A minibinder against a clostridial DUF4364 family protein

The surface covered by the binder was a largely helical patch on a DUF4364 family protein from Clostridia. It displayed two leucines, a threonine, a tyrosine and a phenylalanine among charged side chains. The binder had 77 residues. The consequences of each change were deduced from modelled complexes, so all structures and outcomes here were computed rather than measured.

Target sequence: MNIEAIAQNKLLILYLLKTINIPLSELQILRTVTENNWLNYFDLKECMFELMESNLVEQRETPSGNFYSVTELGKNTLFYLEKELLSSQRRAIDEYCDANRDELRLETELSAEYLKIDEGEYKVMLKVLENSVPVFELNLITYSQATAEAFIGKWKRVAPKIYRRTYDDLAE

Starting binder sequence: MTFKELLIEKVGLPEEEANIFIENAIKSPMSIKEYLKKVRKVDPAFSGLTDEQIEEYAKAFEQYKRDNPDYVKEVLQ

This is the structural model for those sequences.
Amino acid sequence: MNIEAIAQNKLLILYLLKTINIPLSELQILRTVTENNWLNYFDLKECMFELMESNLVEQRETPSGNFYSVTELGKNTLFYLEKELLSSQRRAIDEYCDANRDELRLETELSAEYLKIDEGEYKVMLKVLENSVPVFELNLITYSQATAEAFIGKWKRVAPKIYRRTYDDLAE
Amino acid sequence: MTFKELLIEKVGLPEEEANIFIENAIKSPMSIKEYLKKVRKVDPAFSGLTDEQIEEYAKAFEQYKRDNPDYVKEVLQ
């Protein structure tokens, strides 16, 4: 494969995905590149389409959506071409990944669901996962759908604190 | 239906992605019709939009901007 013609935007995405070193959802990638003004919406969508066509990025389907990671071919391509990406751009990506990796991992390693277990009773199931295995789980009974949905909506924001505090309290 | 509702309910975007789409469409120098035609080519979620639907969506986008002037000012800041 001739990899010398790869566009700068594709190289940016490859570098991001390799450096973050966890699978990301398309929404996480999109938010990252648009918030940092690295790519706009259309440019990301075009690049992701082309990177998957070229087998440099792979998609994995999960119940919570599609996640993307760099392939071995993508890593090899990046090994030969990463210096074509400006050093300032590489540094910006490195700094972003160092600052945000844990939060991004938590977003994909959290689960929040509820189910109706009886008339007027709802079980809320809140989880932290590691490698798809629940390592922390809260089950709460609520008495309205609105309360259950409110708990679901808050889990992503509060989970790291609750998990860390619980672990520290029990481990000390 | 509002433009955001069209993106969520008809195109099937998550709400956060719809917000990002709208923000980037407001910032874009392209007309919304050109923007939608280009996205249709590369995003499977949009691939089923007809030219007639794109006209409909473009009208909804312009109405969305008229209905949310403070947000438009914030985005263009």

In the starting model, the binder's second helix laid Glu16, Glu17, Ile20, Phe21 and Asn24 across a site formed mainly by target Leu27, Leu30, Arg31, Thr34 and Tyr41. Binder Lys38 and Val42, in the third helix, and Asp43, in the following loop, met target Phe42, Lys45 and Glu46. This design was the first lead, and each candidate was made from the current lead and compared with it.

According to the prediction, changing binder Glu17 to Leu made the binder worse at holding the target. The glutamate had touched target Leu30 and Tyr41, hydrogen bonded to that tyrosine and formed a salt bridge with target Lys45. Leucine kept only nonpolar contacts, with target Leu27 and Leu30, which apparently did not replace the polar links.

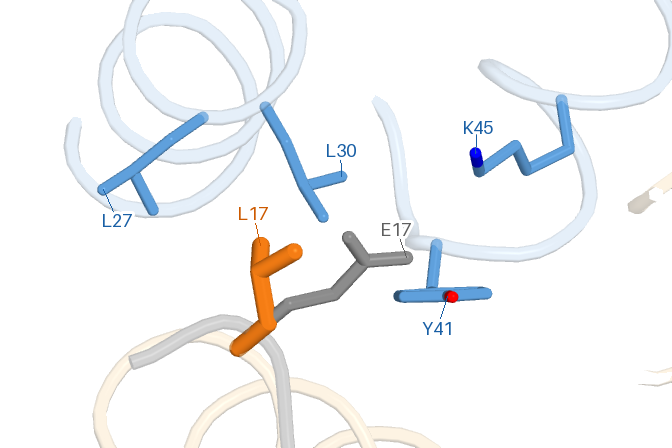
Binder Glu17 to Leu near target Leu27, Leu30, Tyr41 and Lys45, with the old side chain gray, the new one orange and target residues blue. Dashes in these pictures mark polar contacts in a single prediction; the description keeps to bonds found in a majority of the models.

The candidate bearing Glu17 to Trp and Val42 to His was predicted to stick far less well than the current lead. The model could not place it reliably. Tryptophan lacked the glutamate's charge, and histidine put a polar ring where valine had rested against target Phe42, Lys45 and Glu46. Either could have been responsible.

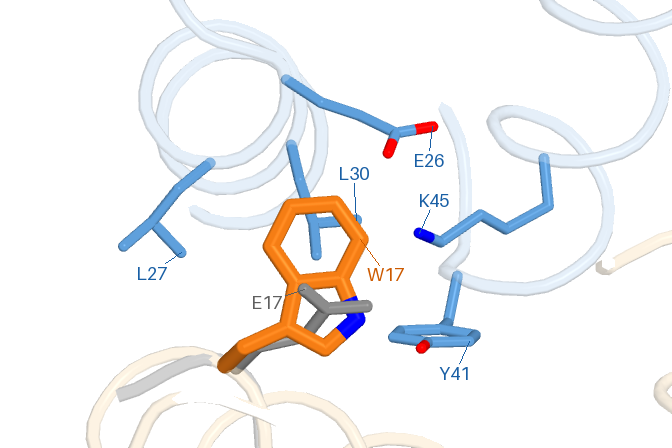
Binder Glu17 to Trp, laid onto the earlier design's pose, near target Leu30, Tyr41 and Lys45.

Calculations indicated that Leu13 to Ala with Glu17 to Gln strongly disfavored complex formation. No dependable arrangement emerged. Binder Leu13, in a loop, had only grazed target Tyr41, while glutamine preserved the shape of Glu17 without its charge. Losing the salt bridge to target Lys45 was a plausible cause, but the alanine could also have contributed.

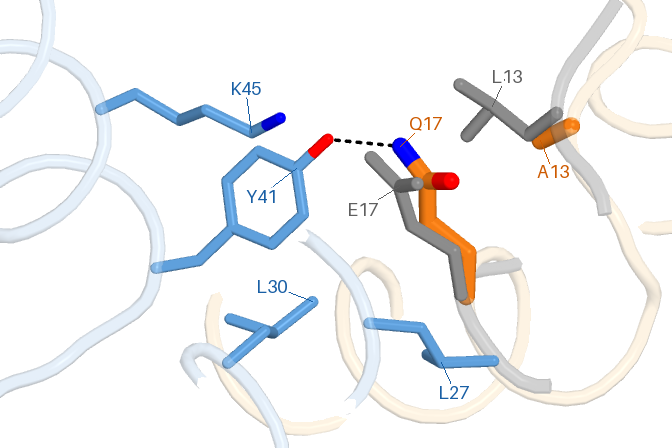
Binder Glu17 to Gln and Leu13 to Ala near target Leu30, Tyr41 and Lys45.

When the Glu16 to Phe candidate was compared with the current lead, its predicted binding was judged far worse. Binder Glu16 had lain against target Leu27 and paired with target Arg31. The variant's placement was uncertain, but a rigid ring may have suited this partly charged spot poorly.

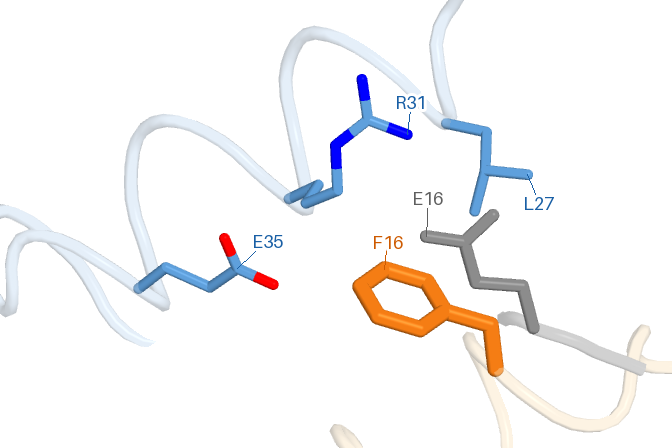
Binder Glu16 to Phe near target Leu27, Arg31 and Glu35.

On the next prediction, Glu16 to Leu with Glu17 to Val would make binding much weaker. No trustworthy complex was found. The pair removed the carboxylates facing both target Arg31 and Lys45, and the share of each change could not be separated.

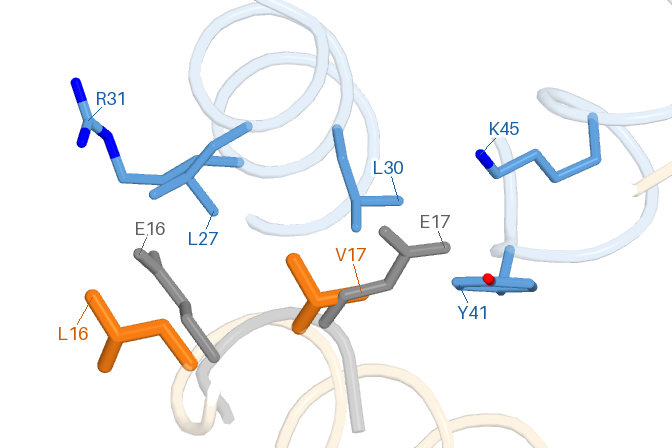
Binder Glu16 to Leu and Glu17 to Val near target Leu27, Arg31, Tyr41 and Lys45.

Changing Ile20 to Met made the modelled binder far worse at holding the target. The isoleucine, in the middle of the second helix, had nestled against target Leu30, Arg31 and Thr34. Methionine, also hydrophobic but longer and unbranched, gave no settled position on the target, suggesting that shape mattered here.

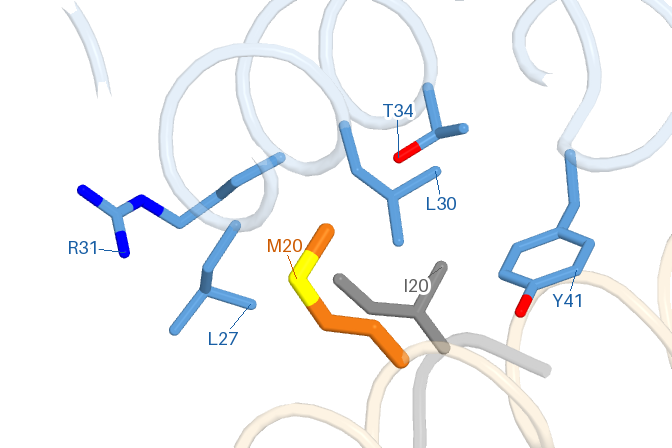
Binder Ile20 to Met near target Leu30, Arg31 and Thr34.

The binder bearing Ile20 to Ser was expected to stick much less well than the current lead. Its docking was likewise unresolved. A small, polar serine presumably could not cover the nonpolar surface around target Leu30.

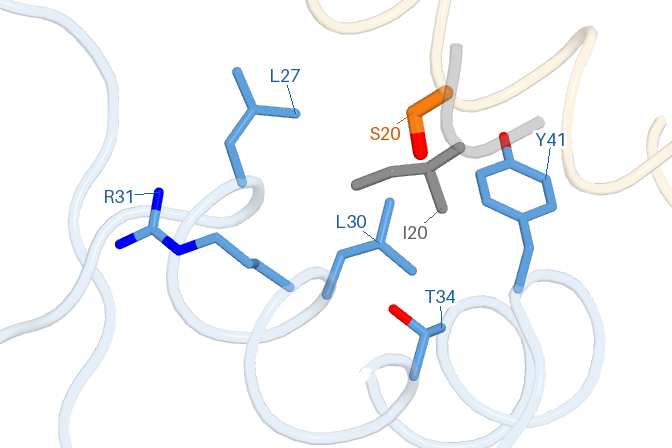
Binder Ile20 to Ser near target Leu30, Arg31 and Thr34.

Calculations indicated that Asn24 to Gln with Pro29 to Asp favored complex formation. The asparagine had touched target Tyr41 and hydrogen bonded to its backbone. The longer glutamine gave up that bond but reached target Thr34 and Asn40 as well as Tyr41. Binder position 29, in a loop, made no consistent target contact before or after. Neither change could be credited alone, and both were carried forward in the new lead.

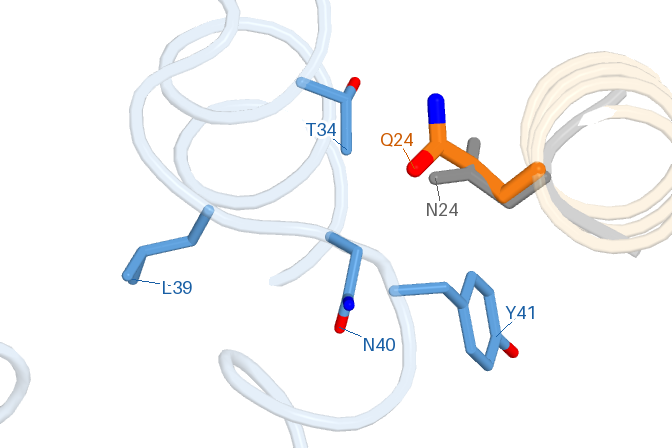
Binder Asn24 to Gln near target Thr34, Asn40 and Tyr41.

Set against this lead, the candidate with binder Asp43 to Trp was judged far worse in predicted binding. The aspartate had formed a second salt bridge to target Lys45. With tryptophan the model found no convincing fit, so the effects of lost charge and added bulk could not be told apart.

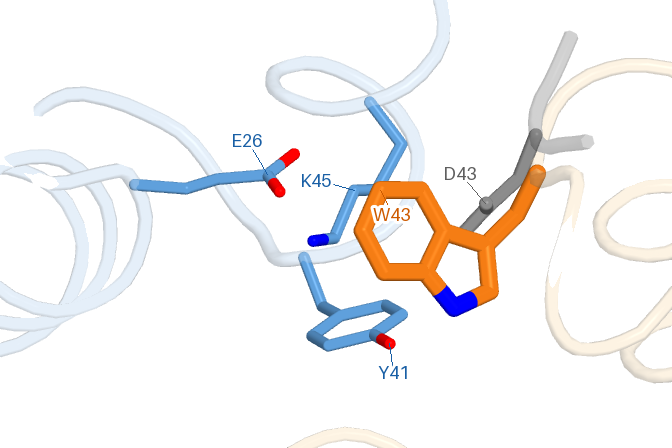
Binder Asp43 to Trp near target Glu26, Tyr41 and Lys45.

By the model's estimate, Glu16 to Ala would make binding weaker. Alanine still touched target Leu27 but lost the salt bridge to target Arg31. A methyl group apparently offered too little in place of a long polar side chain.

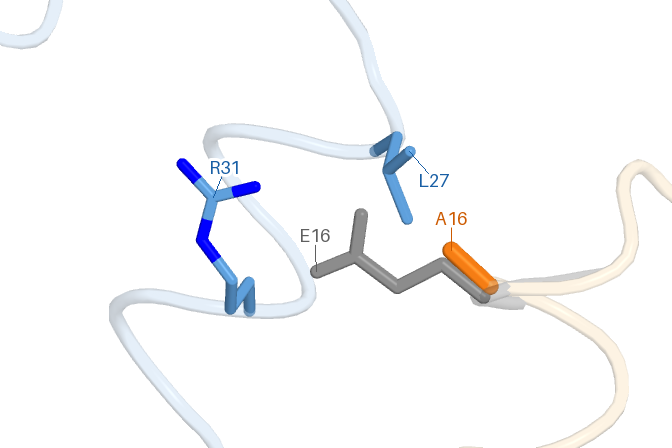
Binder Glu16 to Ala near target Leu27 and Arg31.

According to the prediction, Gln24 to Ser made the binder better at holding the target. Serine relinquished target Thr34 and Asn40, stayed against target Tyr41 and restored the hydrogen bond to its backbone. Binder Tyr35 also gained contact with target Phe42 and a hydrogen bond to its backbone. Asparagine had made the Tyr41 bond too, so serine's small size may have helped by letting the surfaces settle together. This candidate became the current lead.

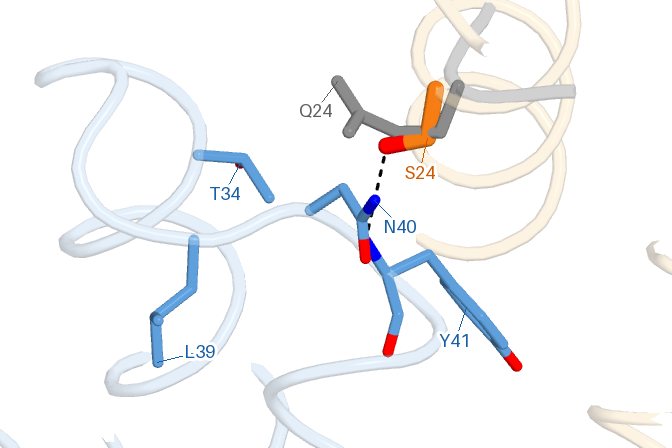
Binder Gln24 to Ser near target Thr34, Asn40 and Tyr41.

The candidate bearing Leu13 to Tyr and Glu17 to Met was predicted to stick far less well than the current lead. The new tyrosine hydrogen bonded to target Tyr41, but methionine lay against target Glu26 and Leu27, abandoning the glutamate's links to target Leu30, Tyr41 and Lys45. Binder Ile20 also lost target Thr34, and binder Tyr35 lost target Phe42. Together the changes seemed to have unsettled the wider interface.

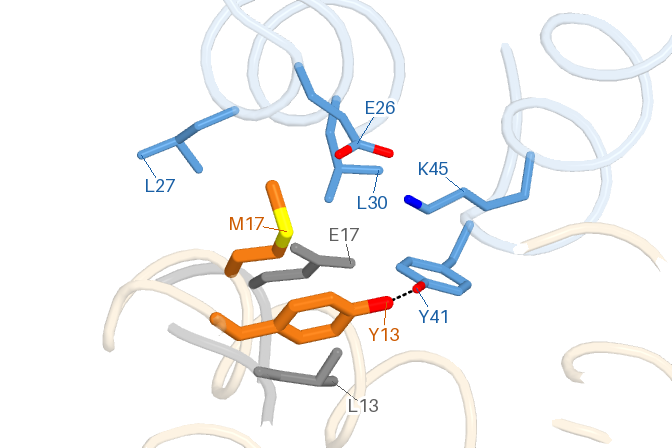
Binder Glu17 to Met and Leu13 to Tyr near target Glu26, Leu27, Tyr41 and Lys45.

Calculations indicated that Ile20 to Glu strongly disfavored complex formation. In the current lead, the isoleucine touched target Leu30, Thr34 and Tyr41. Glutamate kept the first two and hydrogen bonded to the threonine, but lost the tyrosine and came close to target Glu35. Repulsion between like charges, and the cost of taking a carboxylate out of water, probably outweighed the new bond.

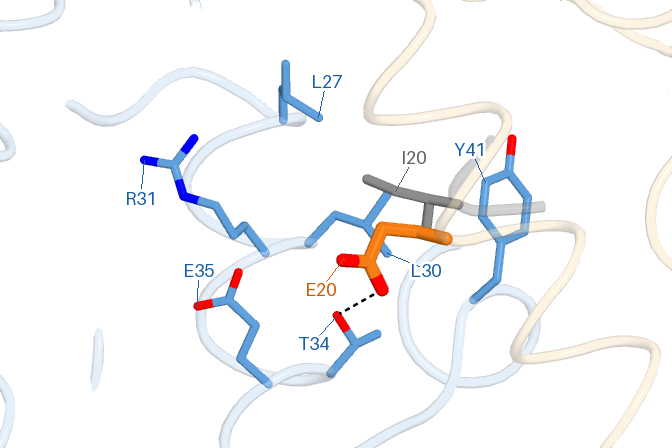
Binder Ile20 to Glu near target Leu30, Thr34, Glu35 and Tyr41.

The candidate with binder Tyr35 to Asn, in the third helix, was compared with the current lead, and its predicted binding was judged better. Asparagine still touched target Phe42, though without the tyrosine's hydrogen bond to the backbone. Binder Phe21, Ser24 and Ala25 all gained contact with that phenylalanine, while binder Val42 lost it and binder Asp43 lost a hydrogen bond to target Tyr41. Removing the bulky tyrosine seemed to make room for the target's ring against the second helix. The change was carried forward.

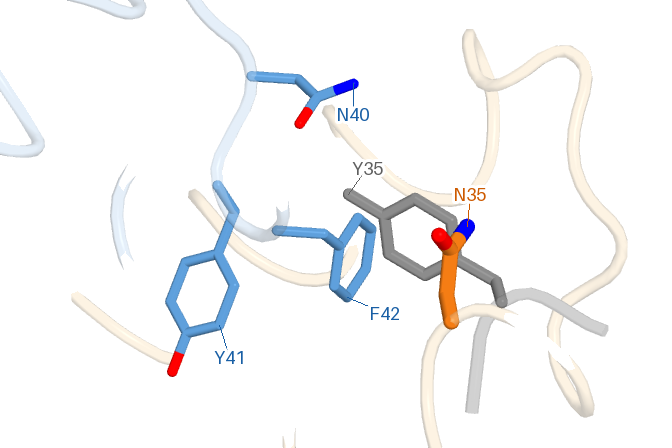
Binder Tyr35 to Asn near target Asn40, Tyr41 and Phe42.

On this prediction, Phe21 to Leu with binder Asp43 to Phe would leave binding about the same. Leucine preserved the contacts with target Tyr41 and Phe42, and the new phenylalanine lay against target Lys45 without a salt bridge. That bridge therefore looked dispensable in this setting, although the two changes might have offset each other. The lead was retained.

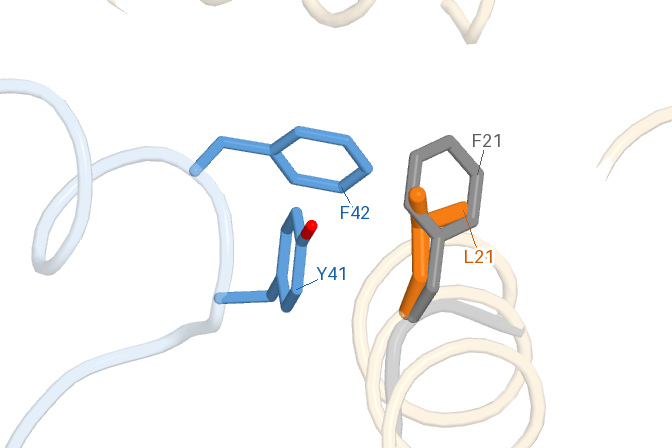
Binder Phe21 to Leu near target Tyr41 and Phe42.

Changing Glu16 to Gln made the modelled binder no better or worse at holding the target. Glutamine kept the contact with target Leu27 but lost the salt bridges, which by then involved both target Arg31 and Arg157. Beside the earlier results with alanine and phenylalanine, this suggested that length and polarity mattered more here than charge. Glu16 stayed.

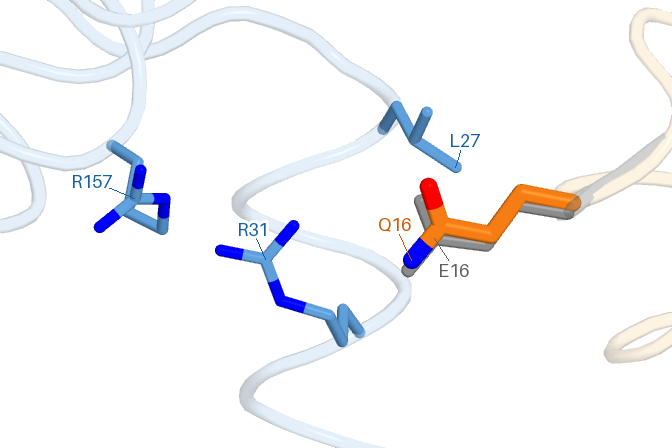
Binder Glu16 to Gln near target Leu27, Arg31 and Arg157.

The binder bearing Asn35 to Met was expected to stick about as well as the current lead. Methionine also touched target Phe42, while binder Lys38 lost contact with that ring. Position 35 thus seemed to accept either a polar or a nonpolar side chain slimmer than tyrosine. The change was not kept.

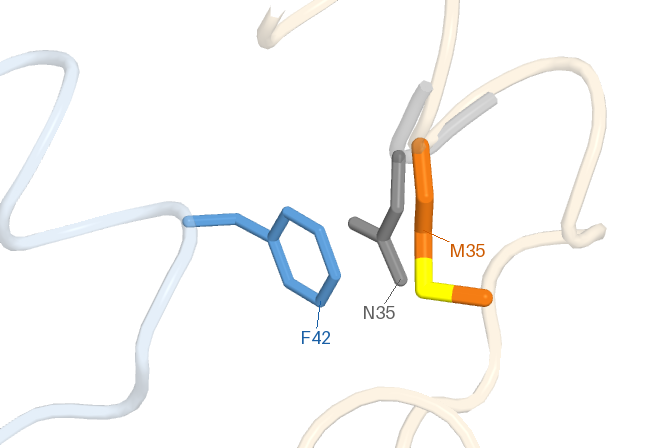
Binder Asn35 to Met near target Phe42.

The best design overall differed from the start by Asn24 to Ser, Pro29 to Asp and Tyr35 to Asn. Its predicted binding was far better than the starting binder's, and its interface was modelled with confidence.

Final binder sequence: MTFKELLIEKVGLPEEEANIFIESAIKSDMSIKENLKKVRKVDPAFSGLTDEQIEEYAKAFEQYKRDNPDYVKEVLQ

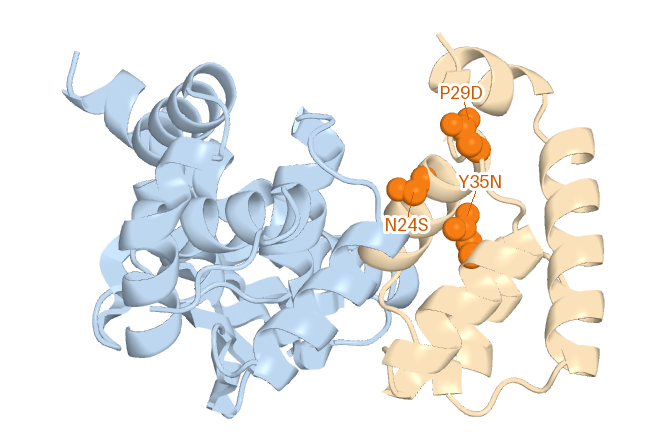
The final complex, with the target pale blue, the binder pale orange and side chains that differ from the start as orange spheres.

The predictions favored a binder with a hydrophobic center flanked by polar side chains. At binder position 20 they favored isoleucine against target Leu30, Thr34 and Tyr41, over longer, smaller or charged replacements. At position 17 they favored glutamate, linking target Tyr41 and Lys45. Every candidate that replaced it fared worse, although only leucine was tried alone. Position 16, facing target Leu27 and the arginines, was best served by glutamate or glutamine, and poorly by alanine or phenylalanine.

Around target Tyr41 and Phe42, the predictions favored a hydrophobic residue at binder position 21, a small hydrogen-bonding serine at 24, and asparagine or methionine rather than tyrosine at 35. Binder Lys38, Val39, Val42 and Asp43 completed the interface around target Phe42, Lys45 and Glu46. Position 43 tolerated phenylalanine in a paired change, whereas tryptophan there was strongly disfavored.